Mutating a minibinder against a YgiT-type zinc finger protein

The target is a YgiT-type zinc finger protein from Candidatus Woesearchaeota archaeon, or possibly one domain of it.

Target sequence: MKKCYICGKGELKKKIIPYKLYGIEVGKYKGEKCTKCGEVFYSEEEVDRMTKRVKELGLWGLETKTKVTKVGNSLDIRINKKIVEFLNIKQGEEVTIYPESKGKLVITI

Starting binder sequence: NVFILMMELKANPDEYSEDELIEILAEKRKKFSLRELIQLYAFVLRVFGVSEEVLEKAGFTPEEVEEIVEKAKKIVQ

In silico complex, binder last:
């Protein structure tokens, strides 16, 4: 068994590991997981399989850049169409907004 | 998420010059943890065959470069 490449303290165990993206289980993939720090390493072949599945699930390209705009005396952030469809956000829906940190805004639906 | 970036790089390897890889590393240096950066550099090294000079050009400190390169080489063997 190999030692973890990151922490150097745990052993790397070959496992079938669930991979999740945006809270959706993409699938289960062969990887190596550290028994101590939990870091996971996937082969290039597994990354290819993960990529295909991410695209099939409609999760590809959900992270986008947008500019804050000013409307009257307030600032707006436009939620793009893919995110709206993924989250099933509807006009008039009440959401909760709070800062998680000085660099992170969270919106819960 | 570091895995999404690795998926993008693997899916379109011919679309990235060394200069573009440097820009990506510089941007992600500000956003990713050291663990994520080690995995990212290991992946870039394996797929693109770049030298540690790309990390230097991306603005990593000598201490960061030493740790990232040491651990990334263990990952790629």
């Amino acid at each position: 068994m190999k030692k973890c490449y990151i922490c150097g303290k745990g052993e790397l165990k070959k496992k079938i590991i669930p991979y999740k993206l945006y809270g959706i289980e993409v699938g289960k993939y062969k990887g190596e997981k550290c028994t101590k720090c939990g870091e996971v390493f996937y082969s290039e072949e597994e990354v290819d399989r993960m990529t295909k599945r991410v695209k099939e699930l409609g999760l590809w390209g959900l992270e986008t850049k947008t500019k804050v705009t000013k409307v009257g005396n307030s600032l707006d952030i436009r939620i793009n169409k893919k995110i709206v469809e993924f989250l099933n956000i509807k006009q008039g829906e009440e959401v909760t907004i709070y800062p998680e940190s000085k660099g992170k805004l969270v919106i819960t639906i | 998420n570091v895995f999404i970036l690795m998926m993008e790089l693997k899916a379109n390897p011919d679309e990235y010059s060394e200069d573009e890889l440097i820009e990506i590393l510089a941007e992600k240096r500000k956003k990713f943890s050291l663990r994520e950066l080690i995995q990212l550099y290991a992946f870039v090294l394996r797929v693109f065959g770049v030298s540690e000079e790309v990390l230097e050009k991306a603005g990593f400190t000598p201490e960061e470069v030493e740790e990232i390169v040491e651990k990334a080489k263990k990952i790629v063997q």

All structures and outcomes here come from computed models of the complex, and none has been measured.

1. The first variant makes I4L and E8Q in helix 1 of the binder, and computed binding goes up sharply. Leucine lies against target L21, as isoleucine did, and glutamine rests on target W60, as glutamate did. The new contacts are elsewhere: binder N1 meets target Y19, and binder A11 reaches W60. A differently branched side chain at 4 and a neutral one at 8 may let the helix settle better on this hydrophobic surface, though the gain can't be assigned to either alone. Both mutations are kept, and this becomes the running best.

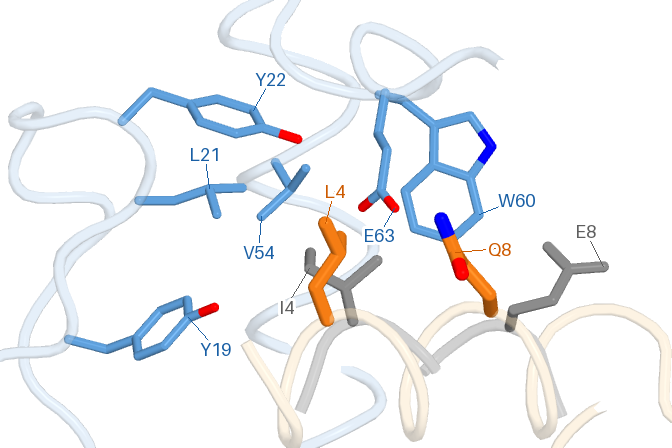
I4L and E8Q near target Y19, L21 and W60, with old side chains in gray, new ones in orange and target residues in blue. Dashes in these pictures mark polar contacts in a single prediction; some don't hold up in repeat predictions, and the text doesn't count them.

2. With K71R, in binder helix 5, computed binding goes down. Lysine leans on target I6, a loop residue, and hydrogen bonds to its backbone. Arginine does both as well and keeps the positive charge, so the contacts don't explain the loss. Its broader tip may simply fit less comfortably beside the loop. The running best keeps K71.

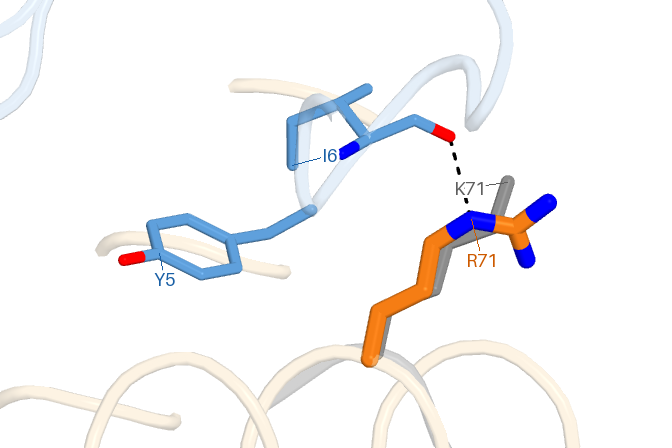
K71R beside target Y5 and I6.

3. Pairing F3R with K71R sends computed binding far down. In helix 1, binder F3 sits against the aromatic rings of target Y19 and Y42. Arginine keeps those partners, reaches target M50 and adds a hydrogen bond to the backbone of target V40. However, R71 now only grazes target Y5, I6 and C7, binder N1 loses its hold on Y19, and binder M7 loses target V47. Since K71R alone costs less, F3R probably adds damage, perhaps by putting a charge where a nonpolar ring fits. Neither mutation is kept.

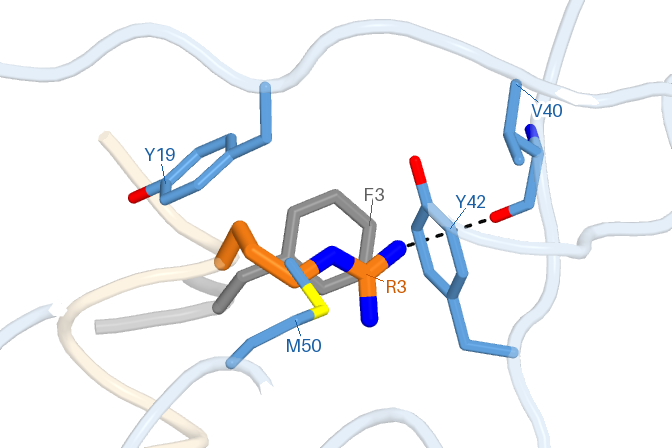
F3R among target Y19, V40, Y42 and M50.

4. Next come Q39F in helix 3 and V69I in helix 5, and computed binding drops steeply. The model can no longer place the binder with confidence, so there are no new contacts to read. In the running best, binder Q39 hydrogen bonds to target E39 and the backbone of V40 while lying against F41, all on a target strand. Phenylalanine can make neither hydrogen bond, which makes it the likelier culprit. Binder V69 has no consistent contact with the target, but an effect of V69I on the binder's fold can't be excluded. Both are discarded.

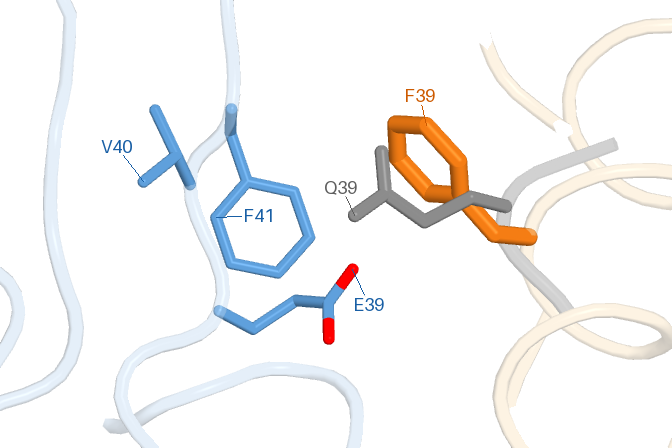
Q39F next to target E39, V40 and F41.

5. R35W and Q39N, both in helix 3, bring a large fall in computed binding, and the predicted arrangement of the complex becomes unreliable. Binder R35 normally lies against target I6 and E39, offering a flexible chain to the first and a positive charge near the second. Tryptophan is rigid, bulky and neutral. Asparagine keeps the amide of binder Q39 but is one carbon shorter, so it may not reach the target strand. Either change could account for the result, and the running best stands.

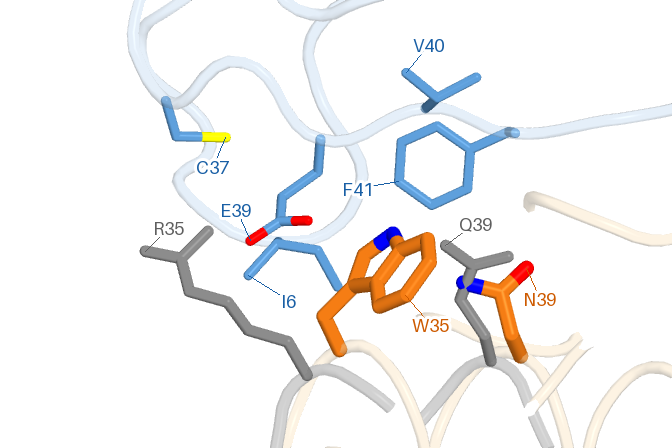
R35W and Q39N with target I6, E39, V40 and F41.

6. On its own, I75L in helix 5 makes computed binding go down by a wide margin. Isoleucine and leucine both contact target Y5 and F41, and they are alike in size and hydrophobicity, so the contacts offer no explanation. My inference is that shape matters here: isoleucine branches closer to the backbone and may fill the space by these two rings more snugly. I75 stays.

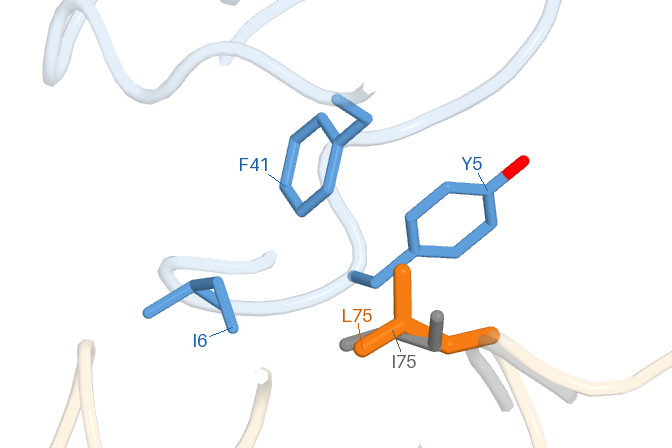
I75L near target Y5, I6 and F41.

7. This variant combines I38V in helix 3 with K71F in helix 5. Computed binding goes down heavily, and no dependable binding position emerges. Both original residues touch target I6. Valine shortens the hydrophobic side chain at 38, while phenylalanine removes the amine that lets K71 hydrogen bond to the I6 backbone. Weakening two contacts with the same loop is a plausible cause, although the share of each is unknown. Neither is carried forward.

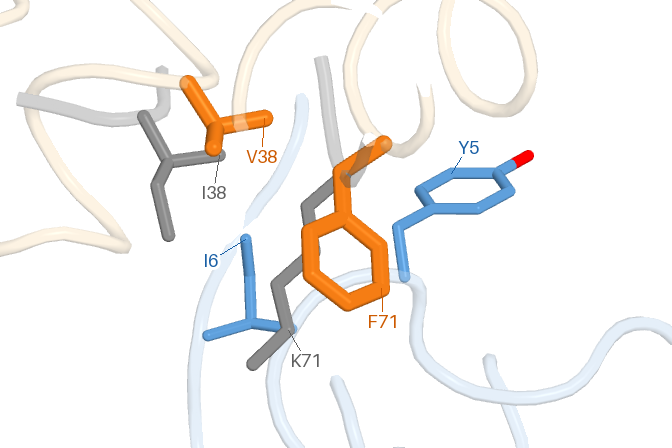
K71F and I38V around target Y5 and I6.

8. K10S in helix 1 comes with R35Y in helix 3, and computed binding is far lower. The model is unsure where the binder belongs. Binder K10 had been lying along E44 and D48 on a target helix, forming a salt bridge with D48, and serine has neither the length nor the charge for that. Tyrosine replaces the arginine beside target I6 and E39. The pair thus strips positive charge from two places that face acidic residues, which may be why it fares poorly. The running best is unchanged.

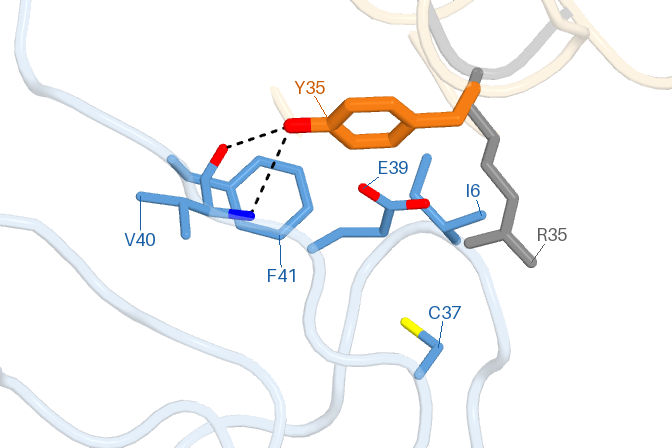
R35Y with target I6, C37, E39 and F41.

9. For F3K together with E27L, computed binding goes down a long way, again without a trustworthy model of the complex. Lysine takes away the ring that lies against target Y19 and Y42 and puts a charge there. In helix 2, binder E27 forms a salt bridge with target K65, which leucine cannot do. The result fits the earlier suspicion about charge at position 3, but the missing salt bridge could matter too. Both mutations are dropped.

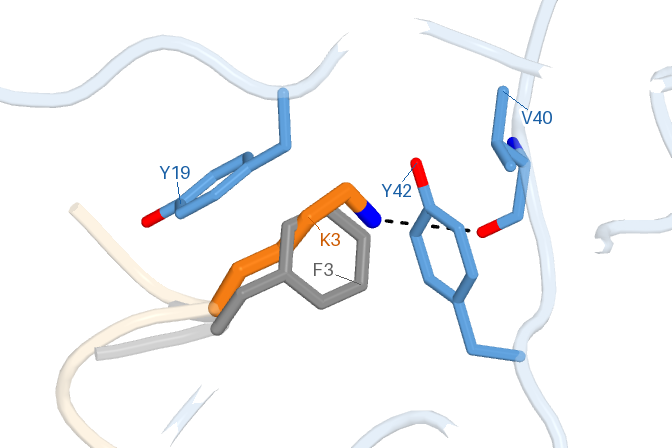
F3K beside target Y19, V40 and Y42.

10. Combining M7K with Q39F lowers computed binding greatly and leaves the binder's placement uncertain. Binder M7, in helix 1, nestles among target Y19, V47, M50, T51, V54 and W60. A flexible, nonpolar methionine suits such a pocket, whereas lysine would probably have to bury its charge. Q39F again removes the amide that hydrogen bonds to the target strand. It also appeared in variant 4, which fell just as clearly, so the cost of M7K itself is unresolved. Neither is adopted.

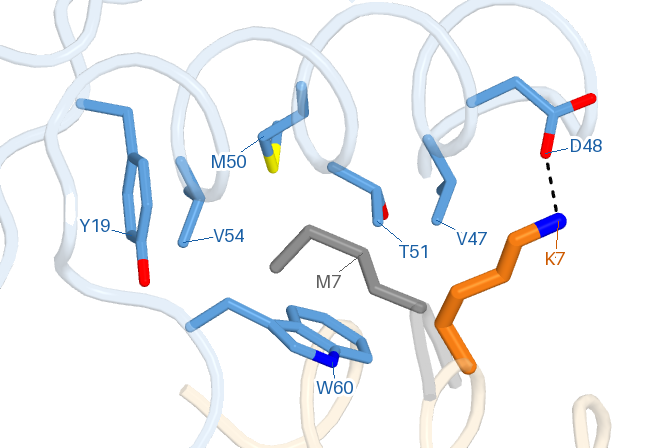
M7K among target Y19, V47, M50, T51, V54 and W60.

11. When N1V is made at the binder's N terminus, computed binding goes down. Asparagine lies against target Y19 and hydrogen bonds to it. Valine has no polar side-chain group, gives up both interactions and only brushes target E63. Binder L4 gains a contact with target W60, but that apparently doesn't compensate. Even this terminal position seems to benefit from a hydrogen-bonding side chain, and the running best keeps N1.

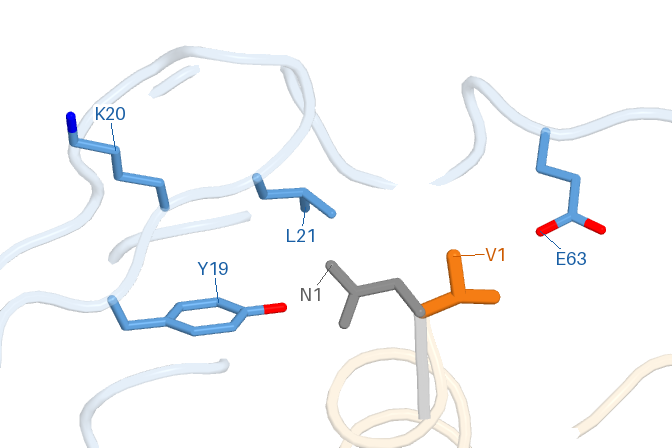
N1V near target Y19, L21 and E63.

12. R46L in helix 3 and I75V in helix 5 together push computed binding far down, with no reliable complex to inspect. Binder R46 lies against target E44 and forms a salt bridge with it, so leucine leaves that acid without this partner. Valine keeps the branching of I75 but is shorter, and may fall short of target Y5 and F41. Both are reasonable causes that this variant can't separate, and both mutations are set aside.

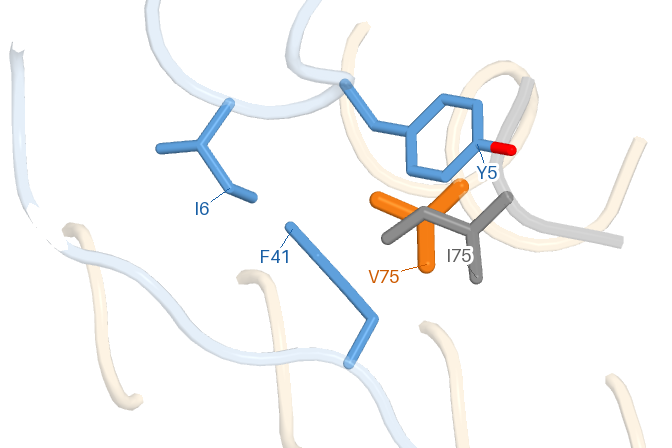
I75V facing target Y5, I6 and F41.

13. With N1D alone, computed binding goes up. Aspartate touches target Y19 and hydrogen bonds to it, just as asparagine does, so the contacts don't show where the gain comes from. A carboxylate may accept a stronger hydrogen bond from the tyrosine, and a negative charge just ahead of helix 1 may help stabilize that helix. Both ideas fit the poorer showing of valine, which offers neither. This variant becomes the running best, carrying N1D, I4L and E8Q.

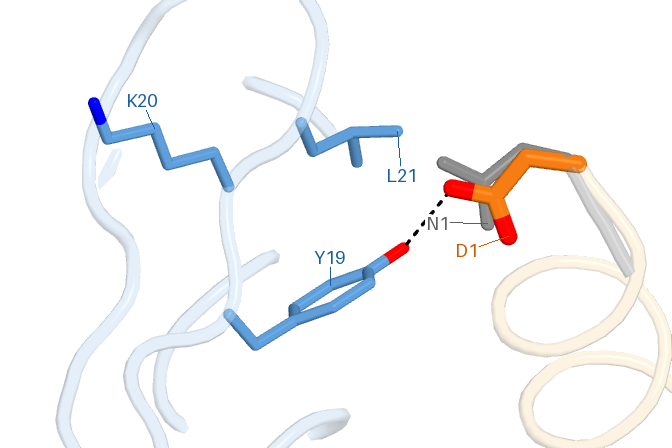
N1D beside target Y19, K20 and L21.

14. Adding F3L and K74I to the new running best produces a large drop in computed binding. Leucine still meets target Y19 and Y42 and also reaches M50. In helix 5, isoleucine makes a firmer contact with target Y5, which lysine only skimmed. Meanwhile, binder D1 stops resting against Y19, and binder F43 loses target V47. The local gains may come at the price of a shifted interface. Every replacement tried at position 3 lacks the aromatic ring, which hints that the ring matters, but each comes with a second mutation. F3 and K74 remain.

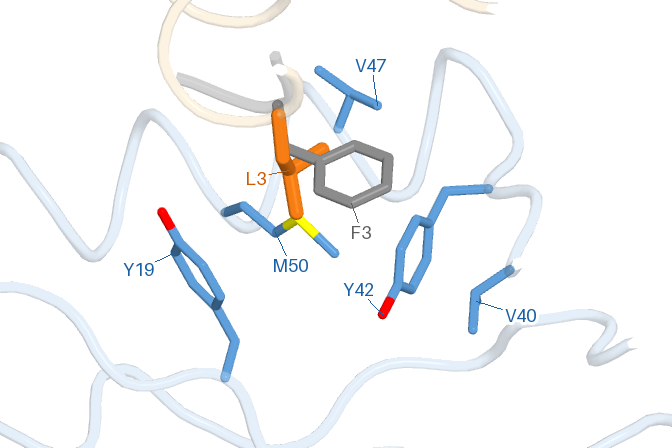
F3L with target Y19, Y42, V47 and M50.

15. L4K is tried alongside I75L, and computed binding goes down sharply. Lysine stays against target L21 and adds a salt bridge to target E63, while L75 keeps the contacts with target Y5 and F41. Elsewhere, binder Q8 loses target W60 and binder F43 loses target V47. I75L already causes a large loss by itself in variant 6, so L4K need not be to blame. What can be said is that the new salt bridge doesn't rescue the pair, and neither mutation is kept.

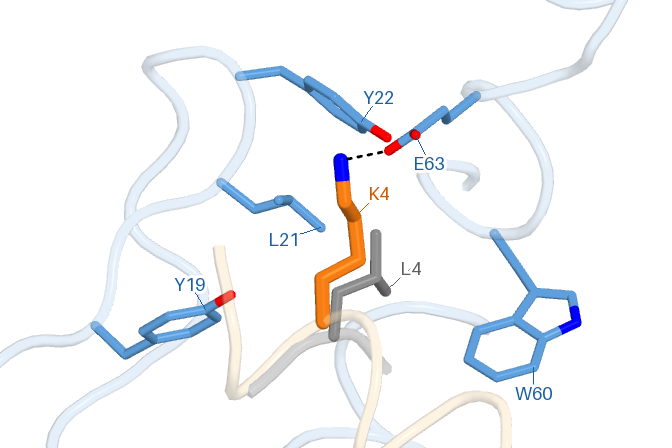
L4K near target L21, W60 and E63.

16. With M7R and R35E, computed binding falls a great deal, and the model finds no convincing way to seat the binder. Arginine brings a large charged group to the mostly nonpolar pocket around target M50, V54 and W60. Glutamate reverses the charge at binder position 35, next to target E39, where repulsion would be expected. Each looks unfavorable, though neither is tested alone. The running best holds.

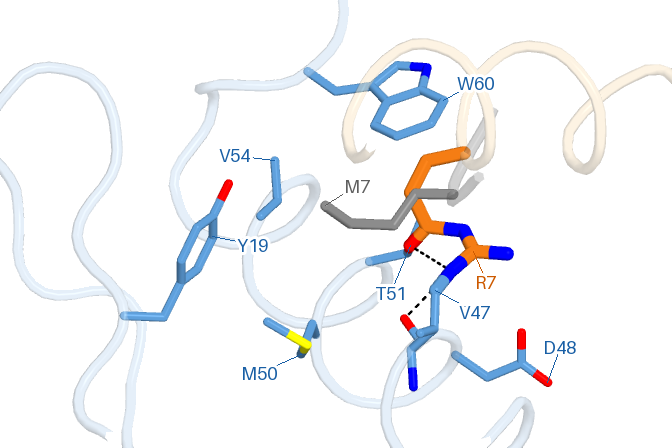
M7R among target Y19, V47, M50, V54 and W60.

17. P13K in helix 1 and V47F in helix 3 are made together, and computed binding goes up. Binder V47 hardly reaches target E44, whereas the larger phenylalanine lies against it. Neither proline nor lysine at 13 has a lasting contact with the target. Binder L4 gains target W60, binder K10 shifts from target E44 to target V47, and binder F43 loses that same valine. The ring filling space beside E44 is the more direct explanation, but replacing proline could also alter helix 1, so the credit belongs to the pair. Both are kept.

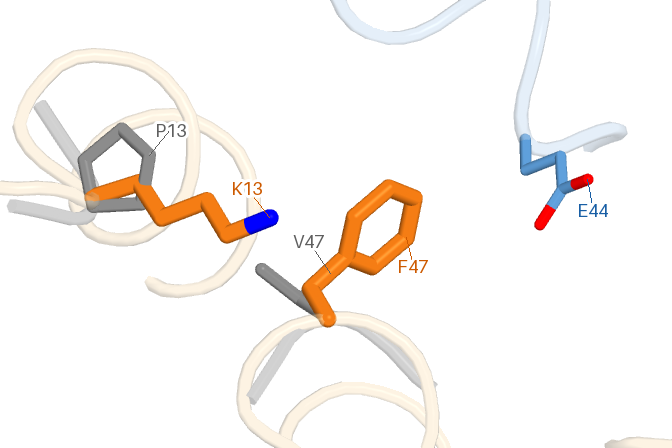
V47F and P13K, shown with target E44.

Variant 17 is the best overall, carrying N1D, I4L, E8Q, P13K and V47F. Its computed binding is far above that of the starting design, and its interface is predicted with confidence.

Final binder sequence: DVFLLMMQLKANKDEYSEDELIEILAEKRKKFSLRELIQLYAFVLRFFGVSEEVLEKAGFTPEEVEEIVEKAKKIVQ

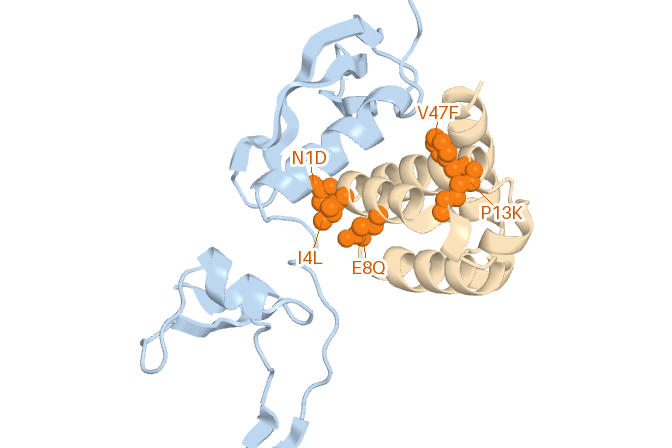
The whole final complex, with the target in pale blue, the binder in pale orange and side chains that differ from the start as orange spheres.

The predictions favor a binder whose helix 1 covers the target's hydrophobic surface from Y19 and L21 to W60. That means an aromatic F3 against target Y19 and Y42, a nonpolar M7 in the pocket by M50, T51 and V54, and L4, a neutral Q8 and A11 around W60. At position 1 they favor a hydrogen-bond partner for Y19, with aspartate ahead of asparagine and valine behind both.

Around target Y5, I6 and F41, the models prefer particular shapes: isoleucine over leucine at binder 75 and lysine over arginine at 71, with I38 also covering I6. Binder Q39 supplies a long amide for target E39 and the V40 backbone. Opposite charges complete the interface, with binder K10, R35 and R46 meeting target D48, E39 and E44, and binder E27 meeting target K65. There is also room for binder F47 beside E44.

The predictions argue against putting charge at 3 or 7, losing the amide or its reach at 39, and giving up the salt bridges, although all of that evidence comes from paired mutations. They also warn against assuming that a conservative swap is harmless, or that an added contact means better computed binding.